Researcher: The target is a SIS domain-containing protein from Desulfuromonas sp.

Target sequence: MIHDKVVRAAEDQKVLLNEILVTHAESFQAFARDVVKSFNNDGRLIVVGSGTLGAVANLVANLFSHRLSIDRPMLPAISLCQNAVLGTALASDGQSDQYFVRQLRTLARPEDVLLVFDDLRHDAAIREAIQFARSLECTVGNICLCTDNADGEPDYLFCFPQVSQARGIEAAVFLGSLLCELVEGELFGI

Starting binder: MTEGERLLAEAQRRYLATAPWVIREDILFLAANPDIPDEERARRARRILRHARESQAERERKAGRR

Backbone model:
Amino acid sequence: MIHDKVVRAAEDQKVLLNEILVTHAESFQAFARDVVKSFNNDGRLIVVGSGTLGAVANLVANLFSHRLSIDRPMLPAISLCQNAVLGTALASDGQSDQYFVRQLRTLARPEDVLLVFDDLRHDAAIREAIQFARSLECTVGNICLCTDNADGEPDYLFCFPQVSQARGIEAAVFLGSLLCELVEGELFGI
Amino acid sequence: MTEGERLLAEAQRRYLATAPWVIREDILFLAANPDIPDEERARRARRILRHARESQAERERKAGRR
Repeated sequence: MIHDKVVRAAEDQKVLLNEILVTHAESFQAFARDVVKSFNNDGRLIVVGSGTLGAVANLVANLFSHRLSIDRPMLPAISLCQNAVLGTALASDGQSDQYFVRQLRTLARPEDVLLVFDDLRHDAAIREAIQFARSLECTVGNICLCTDNADGEPDYLFCFPQVSQARGIEAAVFLGSLLCELVEGELFGI
Repeated sequence: MTEGERLLAEAQRRYLATAPWVIREDILFLAANPDIPDEERARRARRILRHARESQAERERKAGRR
């Protein structure tokens, strides 16, 4: 029984990734080209994530800032999921929905791209972030671990079929790292 | 002068002062790393020149439109 769980987990992930890519590959490549265009116009990649997906946002920003496929200079990506003190202070004020938008107001510009990792919790902070970025005319891509449309009308919506949280987190990491690979490929000719 | 060196020198001469930060940093990275194989230097410099040209054209188009 235990080894059956291990094999099933691997098979479930194969099925999930295949379904995501069949559905979204063309639009995901278009989103990656918009990130390249942003970098080539002094824009930045700003990354946010709901709950546990904040850790995925941090990882993805680090892949751009450090390197993934090739030795190269830093690419301008930042995660807004790293200020724990702001998070707890706003929670104490009953203002958790302002966590991302407060940071975006101080730094976001129209040439930036917002990348969102969204889960099934209908996170008001995510909705506010998307709405604000759209009001600035930033390009918004939303990697969404739900079958429903996310709030805030992103330019790109990459919804998954519903699977376990574990498979969803893994797929989010896969898409985030794939985005970095595609951007590196275009910028550096690999 | 190798092809990679020639293309990098062109990128430096034409675009280093005006290019967006990502393109400028890539030019500087190639200049600081002489051990990169010449075929890689040439490939990356061609990408730099294409992106810098496209970026400049976009800036000029925005500046000239009403």

Modeller: All structures and binding effects here are predictions from computer models, not measurements.

Researcher: Does the Q56E design bind better or worse than the starting binder?

Modeller: It is predicted to bind about the same. Neither glutamine nor glutamate at this spot in binder helix 3 makes steady target contact, so the starting binder remains the current lead.

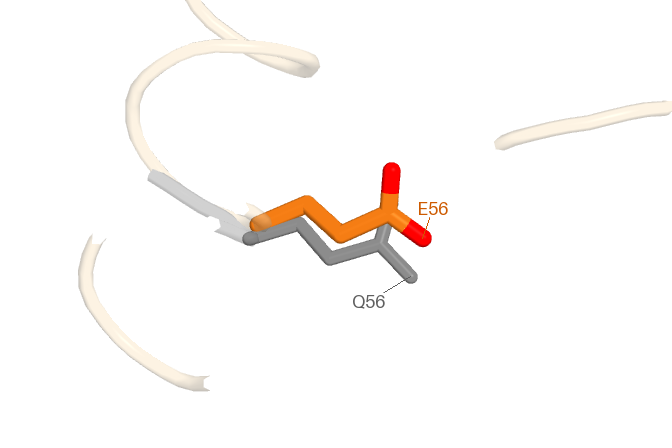
Q56E has no target residue close enough to draw; close-ups show old side chains in gray, new ones in orange and target residues in blue. Dashes in these pictures mark polar contacts in a single prediction; the text goes by what most predictions agree on, which may be fewer bonds.

Researcher: Is F29S tighter or looser than the current lead?

Modeller: Looser, by prediction. Phe29, in binder helix 2, rests against the target's Asp71, Arg72 and Pro73. With serine, the binder cannot be placed reliably. A small polar group probably cannot cover that loop as the aromatic ring does.

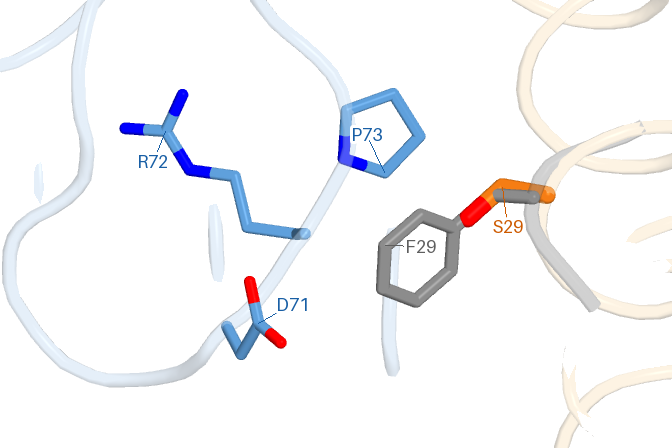
F29S beside target Asp71, Arg72 and Pro73.

Researcher: What is the net effect of R47M?

Modeller: A predicted gain, making this the current lead. Arg47, in binder helix 3, forms a salt bridge and a backbone hydrogen bond with target Glu186 and lies against Gly189. Methionine keeps only the Gly189 contact, and binder Arg44 leaves target Phe188. These losses don't explain the gain.

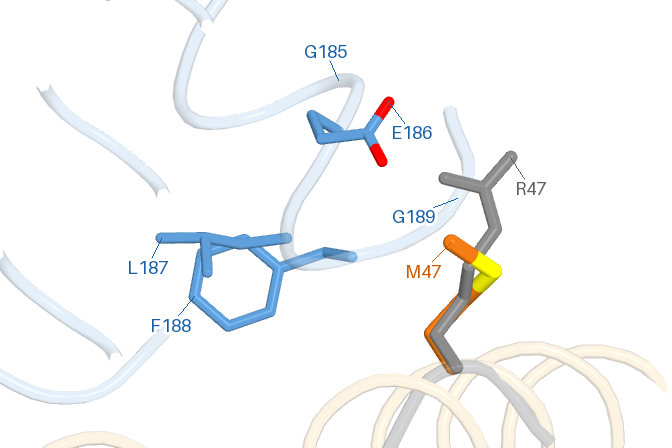
R47M beside target residues Gly185 to Gly189.

Researcher: Does P20L with D26S bind better or worse?

Modeller: Far worse in the prediction, with no dependable binding arrangement. In the current lead, the binder's loop residue Pro20 meets target Asn40, and Asp26 in helix 2 meets target Phe188. Losing proline's rigidity or shortening residue 26 could each hurt, but this design cannot separate them.

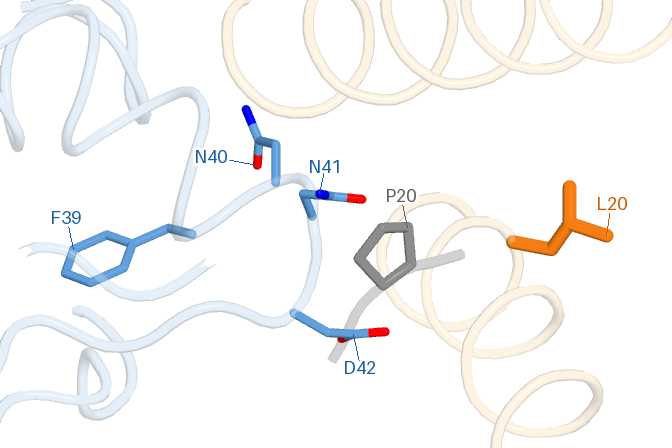
P20L, laid onto the earlier design's pose, near target Phe39, Asn40, Asn41 and Asp42.

Researcher: Is A11L with V22L tighter or looser?

Modeller: It is predicted to be much looser, and its placement is uncertain. Ala11, in binder helix 1, has no lasting target contact, while Val22 in helix 2 nestles against target Phe39, Leu75 and Pro76. Leucine may fit that hydrophobic patch poorly, though A11L could also disturb the binder's fold.

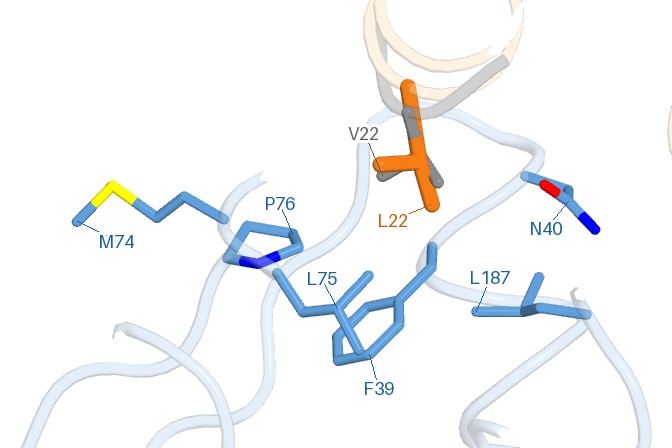
V22L near target Phe39, Leu75, Pro76 and Leu187.

Researcher: What is the net effect of R43T with S55E?

Modeller: A predicted loss. Both sit in binder helix 3. Arg43 hydrogen-bonds to the backbone of target Phe188 and Gly189, whereas threonine merely rests against Gly189. Ser55 hydrogen-bonds to target Asn40's backbone, whereas glutamate only grazes that residue. Binder Met47 gains contact with target Phe188, but the lost bonds at either position may outweigh that.

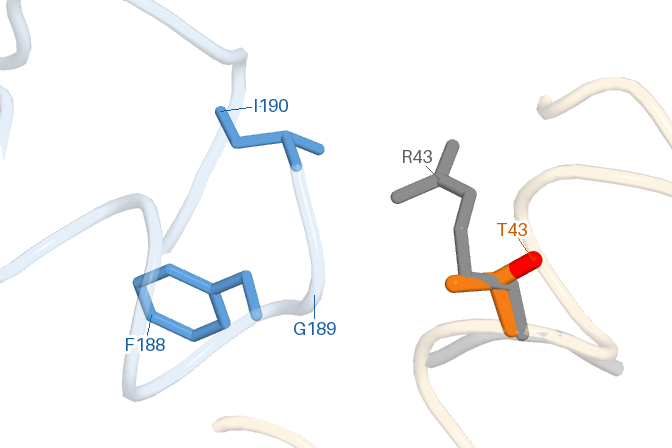
R43T near target Phe188, Gly189 and Ile190.

Researcher: Does D26Q with N33Q bind better or worse?

Modeller: Far better, as modelled, and it becomes the current lead. Where binder Asp26 meets only target Phe188, the longer, neutral glutamine also reaches Leu187 and hydrogen-bonds to Asn40. Binder loop residue 33 goes from no steady contact to brushing target Ile190.

Binder Glu25 and Phe29 also settle against target Phe188, although Trp21 loses its backbone hydrogen bond to target Asp42. The contacts point toward Gln26, but the gain belongs to the pair.

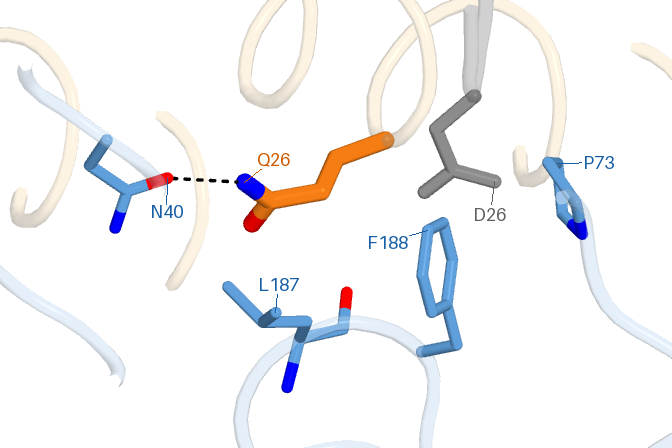
D26Q near target Asn40, Pro73, Leu187 and Phe188.

Researcher: Is R44A with M47F tighter or looser?

Modeller: Predicted looser. Arg44, in binder helix 3, hydrogen-bonds to the backbone of target Gly185, Glu186 and Gly189, while alanine makes no steady contact. Phe47 lies against target Glu186 and Leu187, where methionine only skims Glu186, but binder Arg50 loses its salt bridge to Glu186. The added bulk apparently fails to offset the losses, and either replacement could be responsible.

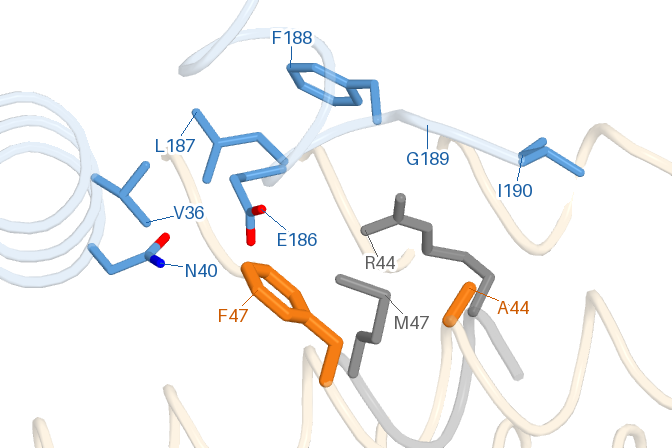
R44A and M47F near target Glu186, Leu187, Phe188 and Gly189.

Researcher: What is the net effect of R44M?

Modeller: Essentially none is predicted, so the current lead stays. Methionine gives up arginine's backbone hydrogen bonds and instead lies against target Leu187 and Phe188. Hydrophobic contact seems able to compensate, an option alanine largely lacks.

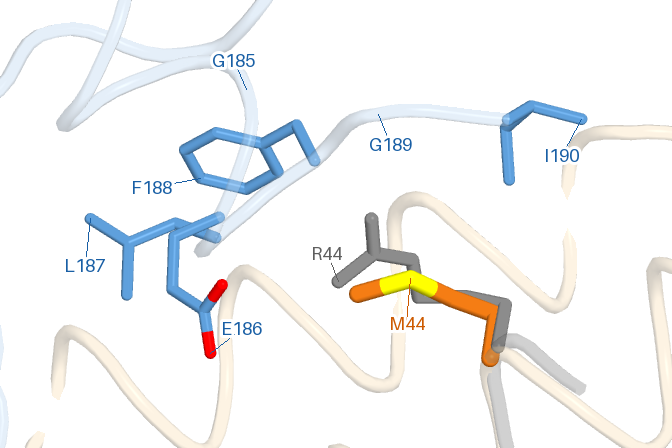
R44M beside target residues Gly185 to Ile190.

Researcher: Does Q26M bind better or worse?

Modeller: Worse, by prediction. Methionine keeps the contacts with target Leu187 and Phe188 but loses the hydrogen bond to Asn40. Binder Glu25 and Phe29 also leave Phe188, and Val22 leaves Leu187. Since the two side chains are similar in length, glutamine's amide probably matters as well as its reach.

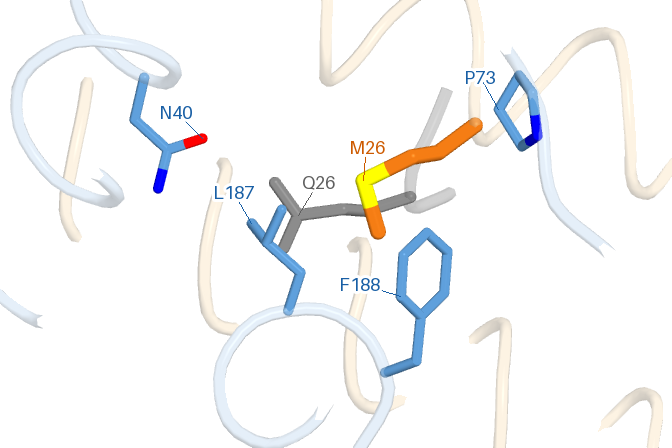
Q26M near target Asn40, Pro73, Leu187 and Phe188.

Researcher: Is R59I tighter or looser?

Modeller: Neither; predicted affinity roughly matches the current lead, which stays. Both side chains, late in binder helix 3, only graze target Asn41, so their chemistry seems to count for little.

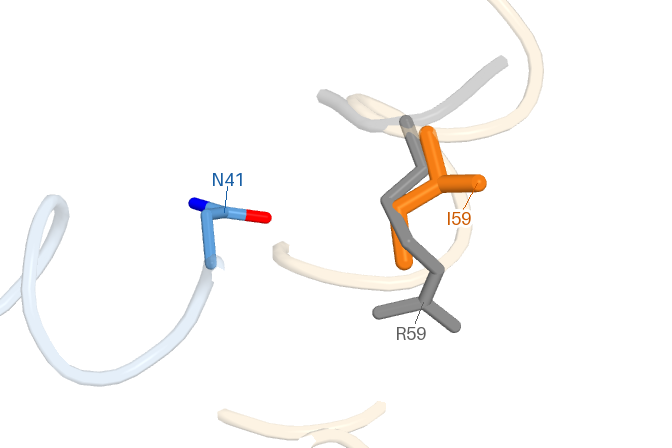
R59I near target Asn41.

Researcher: What is the net effect of M47R, which restores the original residue?

Modeller: A predicted gain, and this becomes the current lead. Binder Met47 hardly reaches target Glu186, whereas arginine lies against it and hydrogen-bonds to the backbone of Glu186, Gly189 and Ile190. Binder Arg44 shifts its backbone bonding to target Phe188.

Arginine's hydrogen-bond donors suit exposed carbonyls at the end of a helix. Yet methionine is favored before D26Q and N33Q enter, so the preference appears to depend on the surrounding interface.

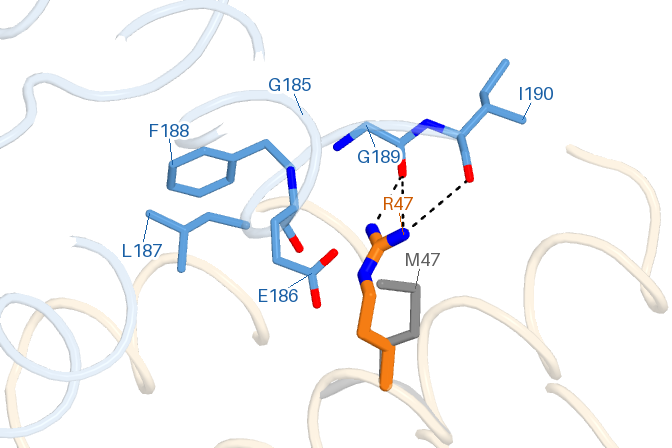
M47R beside target residues Gly185 to Ile190.

Researcher: Does V22L with F29E bind better or worse?

Modeller: Far worse in the prediction, with no trustworthy placement. Binder Val22 sits against target Phe39, Pro76 and Leu187, and Phe29 covers target Asp71 to Pro73 and Phe188. Leucine may crowd the first patch, while glutamate removes the ring and brings negative charge near Asp71. Their shares of the loss are unknown.

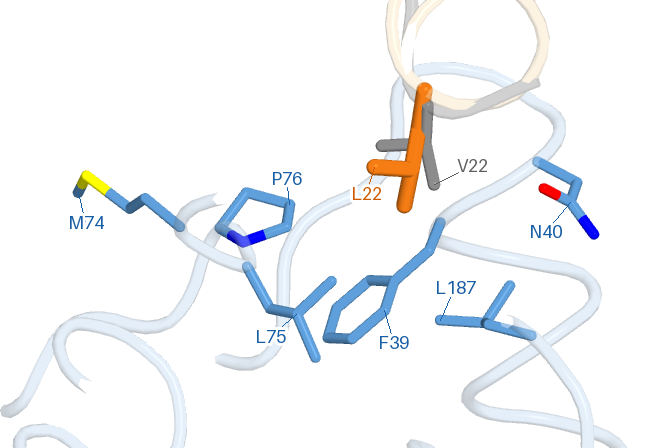
V22L near target Phe39, Pro76 and Leu187.

Researcher: Is P20L alone tighter or looser?

Modeller: Predicted looser. Binder Pro20 touches target Asn40 and Asp42, while leucine trades both for Asn41. Proline may hold the loop in a useful shape just before helix 2. The drop is smaller than with D26S alongside, though the rest of the binder differs too.

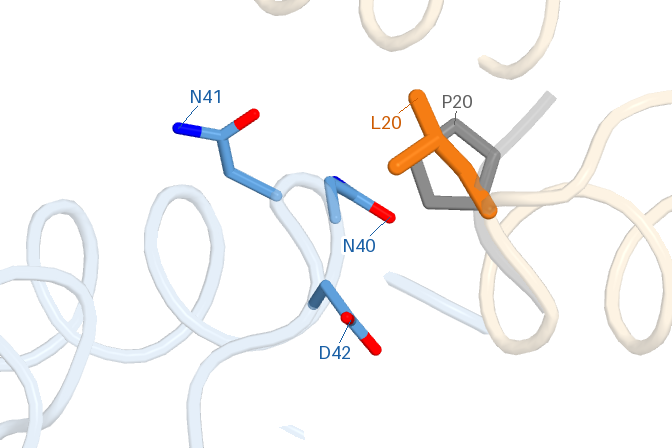
P20L near target Asn40, Asn41 and Asp42.

Researcher: What is the net effect of V22I with I23E?

Modeller: A large predicted loss, and the model finds no convincing arrangement. Isoleucine enlarges binder Val22 where it meets target Phe39, Pro76 and Leu187. Glutamate puts a charge where neighboring Ile23 rests against target Asn40. Either could disrupt how helix 2 sits.

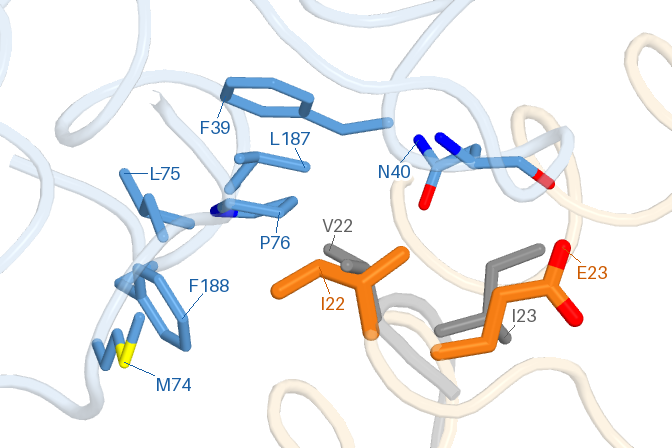
V22I and I23E near target Phe39, Asn40, Pro76 and Leu187.

Researcher: Which design is best overall?

Modeller: The one carrying D26Q and N33Q, with Arg47 restored. It is predicted to bind far better than the start, and its interface is modelled with confidence.

Final binder: MTEGERLLAEAQRRYLATAPWVIREQILFLAAQPDIPDEERARRARRILRHARESQAERERKAGRR

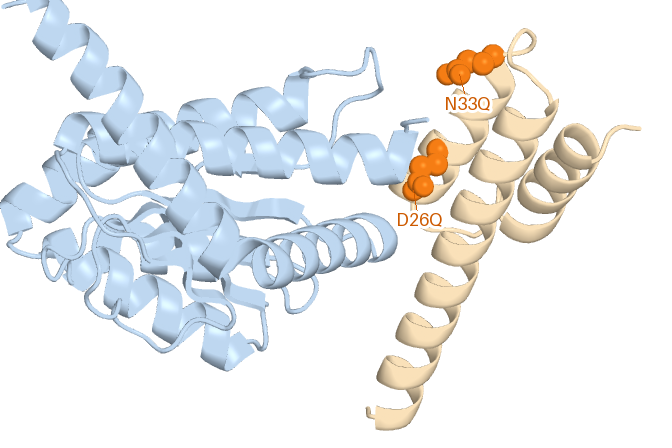
The final complex, with the target pale blue, the binder pale orange and side chains that differ from the start as orange spheres.

Researcher: What does this target want from a binder?

Modeller: The predictions favor a largely hydrophobic face on binder helix 2. Trp21 lies against target Met74 and Pro76, compact Val22 against Phe39, Pro76 and Leu187, and aromatic Phe29 across the Asp71 to Pro73 loop and Phe188. They also favor Pro20 just before that helix, and Gln26, whose amide reaches target Asn40.

On binder helix 3, they favor polar partners for the end of the target chain: Arg47 for its backbone when Gln26 and Gln33 are present, and Arg50 and His51 for Glu186. Ser55 hydrogen-bonds to target Asn40 and Asn41. Binder position 44 accepts arginine or methionine, and positions 56 and 59 tolerate the replacements tried.

The predictions argue against serine at binder position 29, methionine at 26 and leucine at 20. Enlarging Val22, placing glutamate at 23, 29 or 55, and shortening residues 26, 43 or 44 also look risky, though that evidence comes only from paired replacements.